Student: The target is AP complex subunit sigma: MQFMLLFSRQGKLRLQKWYVPLSDKERKKISRDLVQTILARKPKMCSFLEWRDLKIVYKRYASLYFCCAVEDQDNELITLEIIHRYVELLDKYFGSVCELDIIFNFEKAYFILDEFLLGGRPRRRPRRMC

The starting design is a 69-residue minibinder: ENYDYAAMSLDELKAFVRRQSTMIMKREGKMDVALDIIAAKIKQMPISPSTKKELRKVAQKEIEELENQ

Folding the sequences together gives this model.
Amino acid sequence: MQFMLLFSRQGKLRLQKWYVPLSDKERKKISRDLVQTILARKPKMCSFLEWRDLKIVYKRYASLYFCCAVEDQDNELITLEIIHRYVELLDKYFGSVCELDIIFNFEKAYFILDEFLLGGRPRRRPRRMC
Amino acid sequence: ENYDYAAMSLDELKAFVRRQSTMIMKREGKMDVALDIIAAKIKQMPISPSTKKELRKVAQKEIEELENQ
């Protein structure tokens, strides 16, 4: 996994986690272009797309989009399960998680993500979950 | 102008937050901006964390409904 983004239906970036060394300029350009591409897709289009040299896996939960960028050798179905699992962890912590919960508790959303993923891969045995 | 949030019931706080959410959403016209503003207002309220959580649900729902109009 190269990065994960959470963004609103209006395109506001709510969380970004980068596992590859990119400049702030590169991160902003990637985020803007990718968010615009995803939001331009029709609601019934599948949760997978190829974008530049990356495979993009995304899914909407409530008012938030969850987006992961992975390499060609990575499994898209495993990546979709990672998104689902992260949403489950957020939901356990916040109780019916909504966008305001992420805005209000930004640091906790990052903490949960870091406890779940190490270097962009699921931890073998989570120490503390919800 | 001066609100005693600690003296307000949960139902009164919900009504207040709903009214604030409506005002902010109509003024700003954009959901992402309205959510940022109401989050900051709720964060500053001298009330319990569990009450803040209920108010976030109320604000989220109201702003989403106005966006869909």

What is the site like?

Tutor: The target offers hydrophobic side chains, including Phe94, Leu100, Ile103 and Phe104, alongside acidic Glu99 and Asp101. There is also a loop from Gly95 to Cys98 and a polar, mostly basic group of Arg9, Gln10, Lys12 and Arg14. Every structure and outcome here is a prediction, with no measurement behind it. Each round modifies the parent sequence, meaning the best design so far.

Student: What's the verdict on tyrosine in place of Gln60, in the binder's third helix?

Tutor: The starting design has no reliable pose on the target, so its residues, Gln60 included, have no known partners. The prediction is unfavourable, with weaker binding. The aromatic ring brings no clear pose either, and the parent sequence stays.

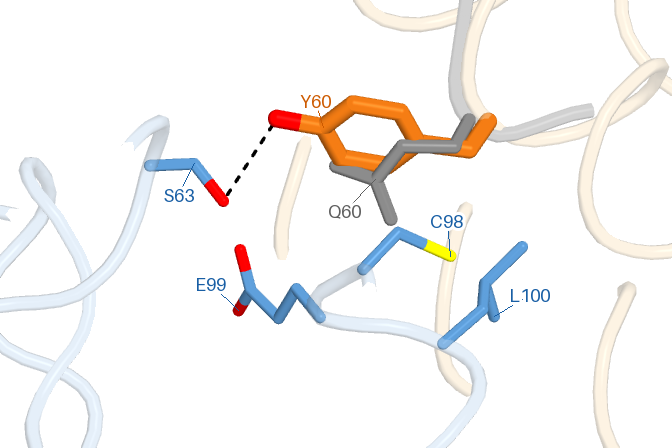
Tyrosine (orange) in place of binder Gln60 (gray), with target Ser63, Cys98, Glu99 and Leu100 in blue. Only one of the repeated predictions is pictured each time, with dashes for its possible hydrogen bonds; some don't hold up in repeat predictions, and the text doesn't count them.

Student: With glutamate in place of Gln60, does binding go down?

Tutor: Yes, predicted binding goes down. Glutamate keeps roughly the shape of glutamine and adds a negative charge, but the binder's placement is too uncertain to say what that charge meets.

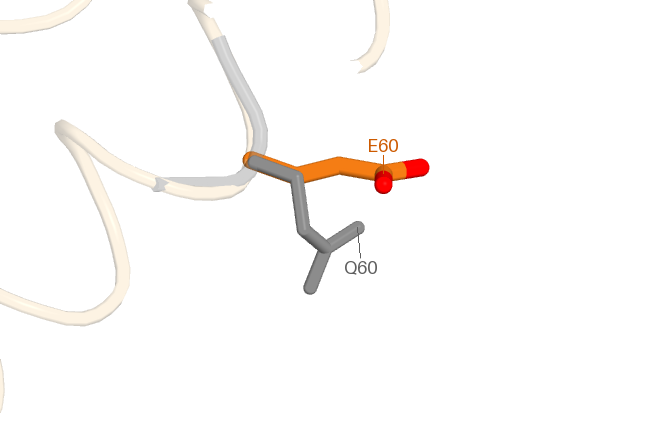
Glutamate in place of Gln60, with the old binder overlaid on the new pose and no target residue near enough to draw.

Student: Do glutamate in place of Ala39, in helix 2, and methionine in place of Lys57, in helix 3, weaken or strengthen the association?

Tutor: They weaken it in the model. Both make the binder's net charge more negative, but they come together and give no dependable pose, so neither can be singled out.

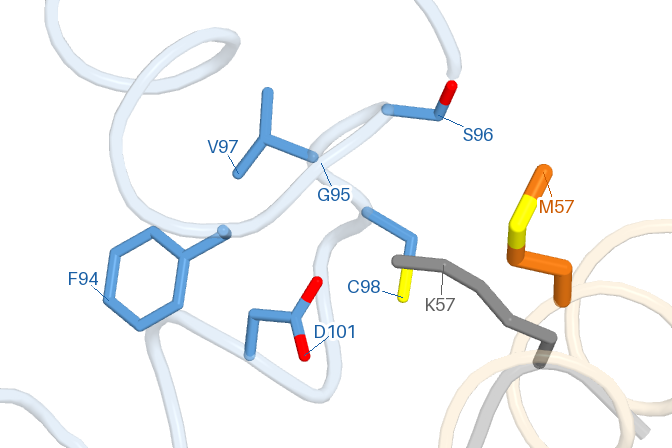
Methionine in place of Lys57, with target Phe94 through Cys98 and Asp101.

Student: Should histidine in place of Leu35, in helix 2, with leucine in place of Glu67, in helix 3, bind worse than the parent sequence?

Tutor: Yes, it is expected to bind worse. One position becomes more polar and the other hydrophobic, with no trustworthy contacts to explain the result.

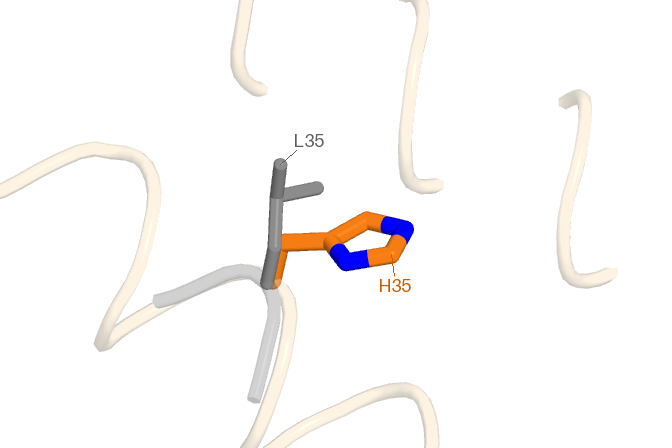
Histidine in place of Leu35, with the old binder overlaid on the new pose and no target residue within drawing range.

Student: How do arginine in place of Met31 and glutamate in place of Asp36, both in helix 2, affect complex formation?

Tutor: It is predicted to be disfavoured. The first puts a charge on a nonpolar position, and the second lengthens an acid by one carbon. The docking remains unresolved.

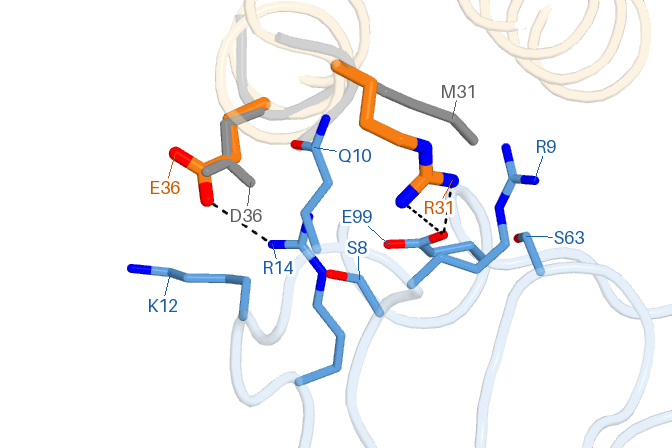
Arginine in place of Met31 and glutamate in place of Asp36, with target residues including Arg9, Gln10, Lys12, Arg14 and Glu99.

Student: What's the verdict on lysine in place of Met31, alone?

Tutor: Unfavourable, with weaker predicted binding. Both variants with a positive charge here fare worse, which may mean the position prefers a neutral side chain, though no firm pose backs that inference.

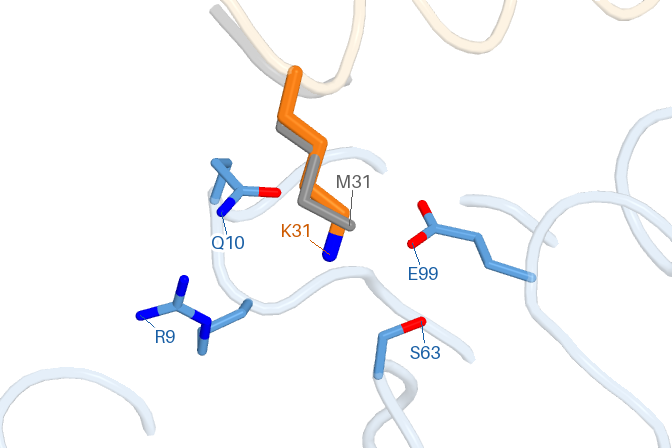
Lysine in place of Met31, with target Arg9, Gln10, Ser63 and Glu99.

Student: Does binding drop with glutamine in place of Lys43, in helix 2?

Tutor: Yes, computed binding drops. The side chain stays polar but loses its charge, and the binder still finds no definite seat on the target.

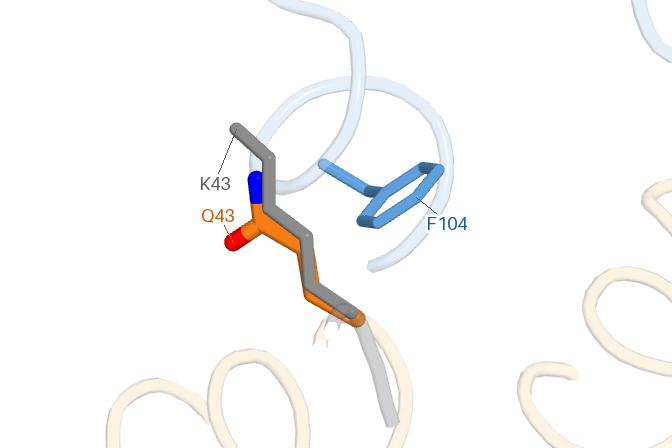
Glutamine in place of Lys43, with target Phe104.

Student: Does glutamate in place of Leu35 weaken or strengthen the association?

Tutor: It is predicted to weaken it, again without a clear pose. Taken with the histidine variant, this suggests that position 35 prefers a hydrophobic residue, although only this round tests the position alone.

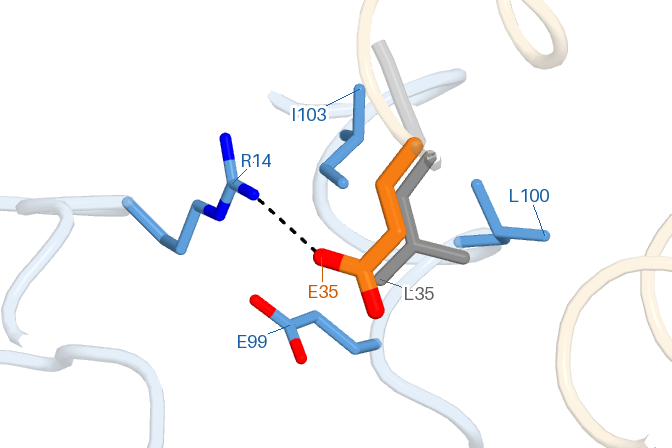
Glutamate in place of Leu35, with target Arg14, Glu99, Leu100 and Ile103.

Student: Should valine in place of Ile42, in helix 2, bind worse than the parent sequence?

Tutor: Yes, worse by prediction. Valine keeps the branch next to the backbone but is one carbon smaller. Lost reach could matter, though the pose is too uncertain to show it.

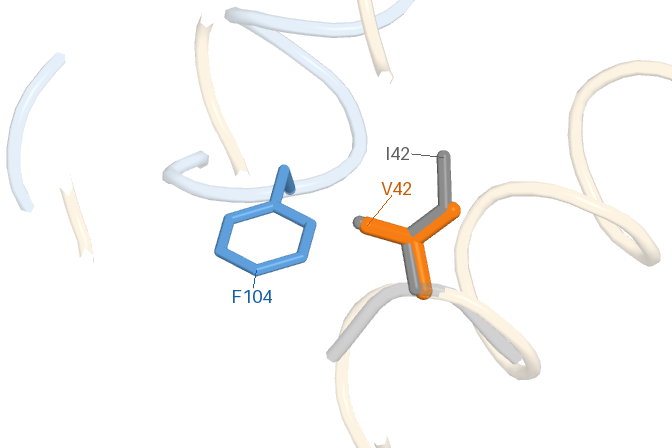
Valine in place of Ile42, with target Phe104.

Student: What does threonine in place of Arg56, in helix 3, do to complex formation?

Tutor: The model disfavours it. Threonine is much shorter and less suited to a helix. Either could contribute, but there are no reliable contacts to judge by.

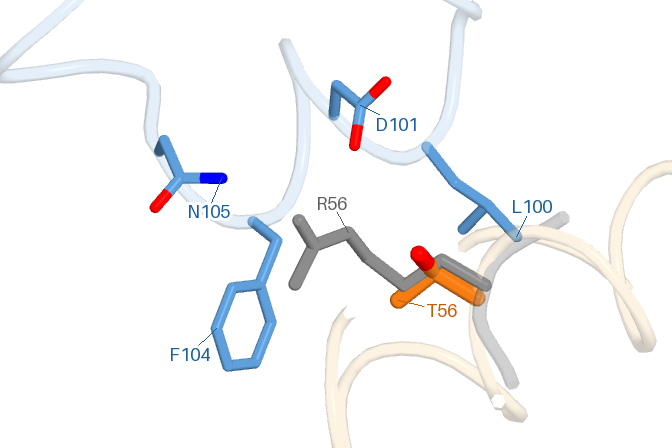
Threonine in place of Arg56, with target Leu100, Asp101, Phe104 and Asn105.

Student: What's the verdict on glutamine in place of Asp36 with serine in place of Gln60?

Tutor: Unfavourable, with weaker modelled binding. One removes a charge and the other shortens a polar side chain, and without a settled pose the cause is unclear. The parent sequence is still the starting design.

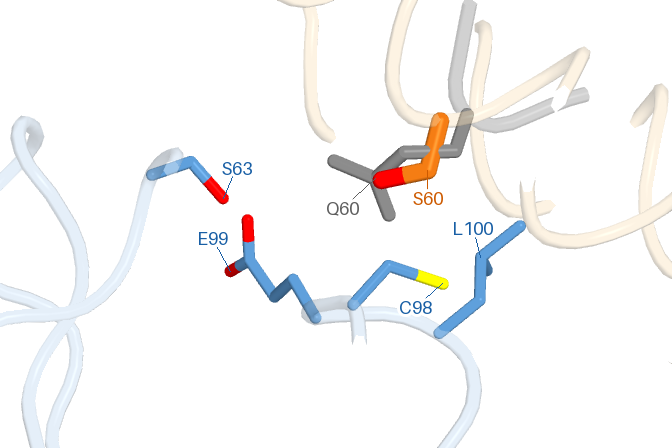
Serine in place of Gln60, with target Ser63, Cys98, Glu99 and Leu100.

Student: With methionine in place of Ile42, does binding go down?

Tutor: Ile42 has no assignable partner in the parent sequence. Predicted binding goes up instead, by a large margin. The binder now has a credible pose, with Met42 resting against target Phe104. Methionine is unbranched and flexible, and its sulfur interacts well with aromatic rings. Since the smaller valine fares worse, the extra reach plausibly matters. This variant becomes the parent sequence.

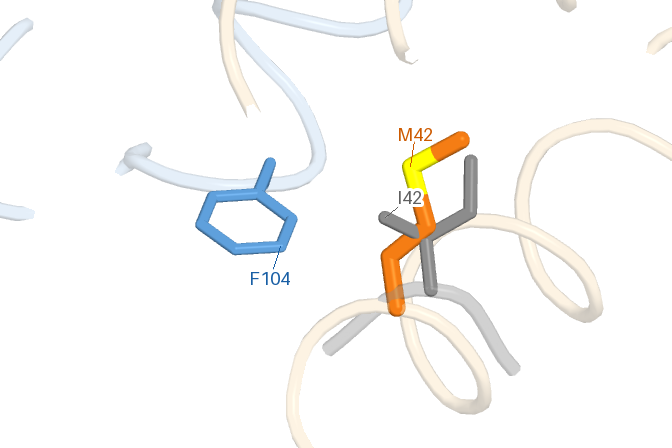
Methionine in place of Ile42, with target Phe104.

Student: Do isoleucine in place of Arg56 and glutamine in place of Glu62, both in helix 3, weaken or strengthen the association?

Tutor: Beforehand, Arg56 lies against target Leu100, Asp101 and Phe104 and forms a salt bridge with Asp101, while Glu62 has no lasting contact with the target. The pair greatly strengthens the predicted association, and both substitutions are carried forward.

Ile56 touches the same three residues without the salt bridge, and Gln62 has no regular partner. Elsewhere, binder Lys57 gains a hydrogen bond to the backbone of target Ser96, binder Gln60 settles against target Leu100, and binder Ala39 loses contact with target Ile103. A compact hydrophobic side chain probably suits the surface formed by Leu100 and Phe104. The smaller, polar threonine would offer less, though it appears on a different parent sequence. Still, no variant separates Ile56 from Gln62.

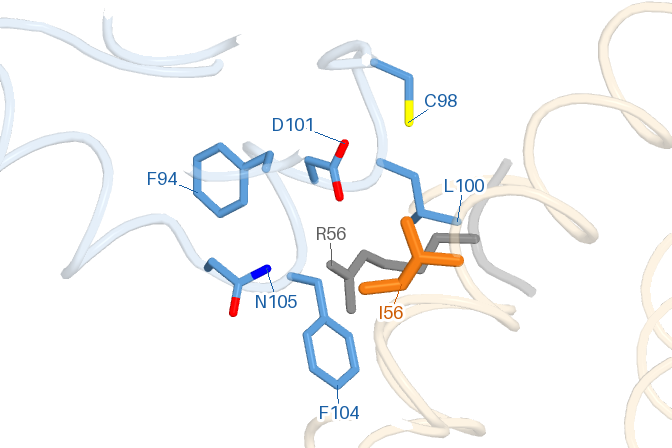
Isoleucine in place of Arg56, with target residues including Leu100, Asp101 and Phe104.

Student: Should serine in place of Asp32, in helix 2, with tyrosine in place of Gln60 bind worse than this parent sequence?

Tutor: Asp32 touches target Gln10 and Lys12 and makes a backbone hydrogen bond to Arg14. Gln60 lies against target Cys98 and Leu100 and hydrogen-bonds to the Leu100 backbone. The variant is expected to bind about the same, so it is not kept.

Ser32 retains the Lys12 and Arg14 contacts but loses Gln10. Tyr60 still meets Cys98 and Leu100, but its hydrogen bond goes to target Ser63. Binder Glu67 also loses its links to target Arg9 and Gln10. Gains and losses may simply cancel.

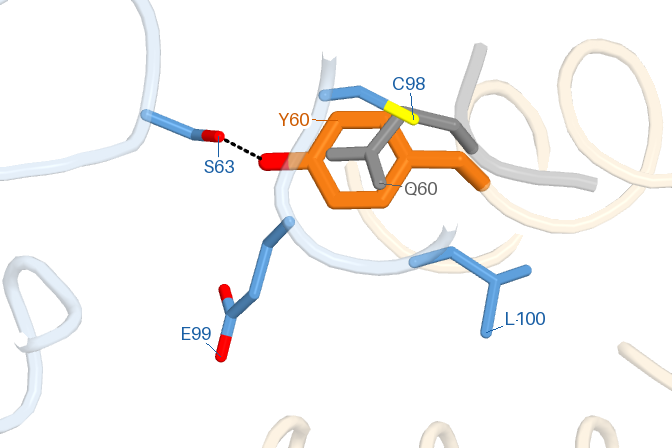
Tyrosine in place of Gln60, with target Ser63, Cys98, Glu99 and Leu100.

Student: How do leucine in place of Ile38, in helix 2, and leucine in place of Lys57 affect complex formation?

Tutor: Ile38 sits against target Leu100. Lys57 hydrogen-bonds to the backbone of target Phe94, Gly95 and Ser96 and forms a salt bridge with Asp101. Complex formation is predicted to be disfavoured, and the parent sequence stands.

Leu38 makes no persistent contact, and Leu57 only grazes target Ser96 and Cys98. Binder Lys53 shifts its hydrogen bonding from the backbone of target Tyr93 to that of Phe94 and Gly95, and stops packing against Phe94. Binder Ile56 loses target Asp101, while binder Ala39 regains target Ile103. A leucine side chain cannot replace lysine's charge or hydrogen bonds, which is a likely cost, but the lost packing at position 38 may matter too.

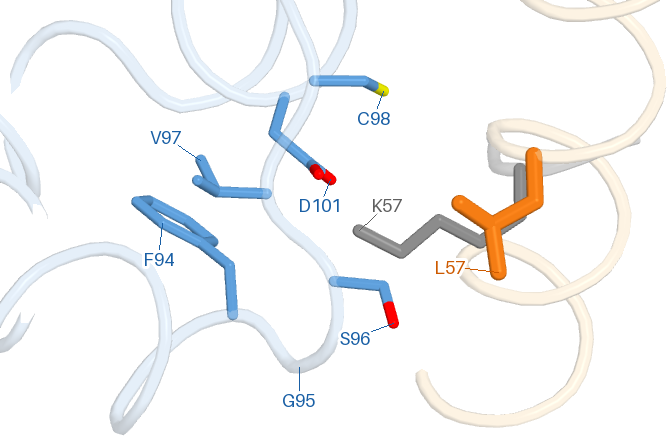
Leucine in place of Lys57, with target Phe94 through Cys98 and Asp101.

Student: What's the verdict on proline in place of Glu67?

Tutor: Glu67, near the binder's C-terminus, forms a salt bridge with target Arg9 and a hydrogen bond with Gln10. The verdict is unfavourable, with weaker predicted binding, so the substitution is dropped. Pro67 has no stable hold on the target, although binder Ala39 picks up target Ile103 and Phe104. Losing the two polar links is the probable cause, and proline may also disturb the end of the helix.

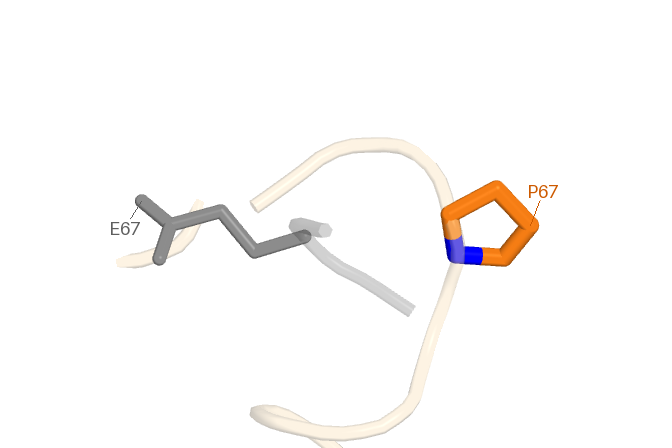
Proline in place of Glu67, with the old binder overlaid on the new pose and no target residue close enough to show.

Student: With glutamate in place of Gln20, in helix 1, and serine in place of Asp32, does binding go down?

Tutor: Gln20 has no consistent target partner, while Asp32 touches target Gln10 and Lys12 and has its backbone hydrogen bond to Arg14. Predicted binding goes up instead, and both substitutions are kept.

Glu20 likewise has no partner. Ser32 keeps Gln10 and the Arg14 bond but loses Lys12. These contacts don't explain the gain. Ser32 also appears in the neutral round with Tyr60, but never alone, so neither substitution can take the credit.

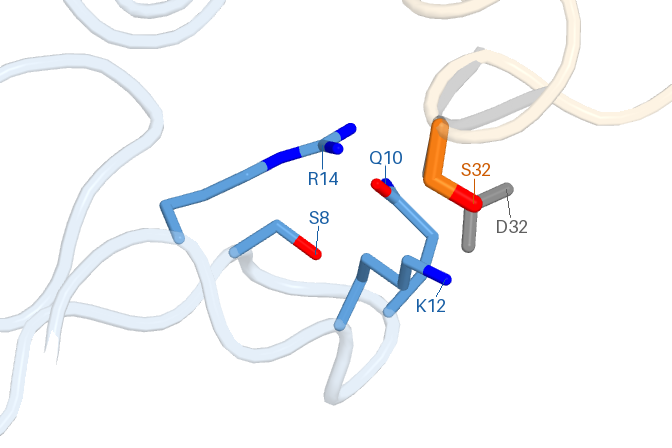
Serine in place of Asp32, with target Ser8, Gln10, Lys12 and Arg14.

Student: Which design is best overall?

Tutor: The one from that round: ENYDYAAMSLDELKAFVRRESTMIMKREGKMSVALDIIAAKMKQMPISPSTKKELIKVAQKQIEELENQ

It carries Glu20, Ser32, Met42, Ile56 and Gln62. It is predicted to bind far better than the starting design, with a confidently modelled interface.

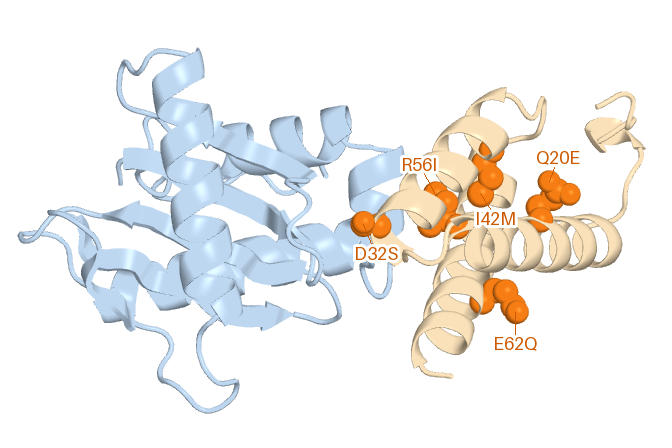
The whole final complex, with the target pale blue, the binder pale orange and side chains that differ from the start as orange spheres.

Student: So what does this target want from a binder?

Tutor: The predictions favour hydrophobic cover for target Leu100 and Phe104, supplied by helices 2 and 3. The clearest evidence is for a long, flexible methionine at binder position 42, against Phe104. Binder Ile56 spans both residues, though its benefit is seen only together with Gln62. Binder Leu35 and Ile38 add contact with Leu100, and binder Lys43 and Lys52 with Phe104.

Around that patch, the models favour matched polar groups. Binder Lys57 engages the target's backbone from Phe94 to Ser96 and the charge of Asp101, while binder Gln60 bonds to the Leu100 backbone. The binder's acidic Asp36 and Glu67 pair with target Arg14 and Arg9, respectively. Position 32 keeps its backbone bond to Arg14 with either aspartate or serine.

Single substitutions argue against proline at 67 and, on the uncertainly docked starting design, against lysine at 31, glutamate at 35, valine at 42, glutamine at 43, threonine at 56, and glutamate or tyrosine at 60. The predictions also lean against a hydrophobic replacement for Lys57, though that evidence comes only from paired substitutions.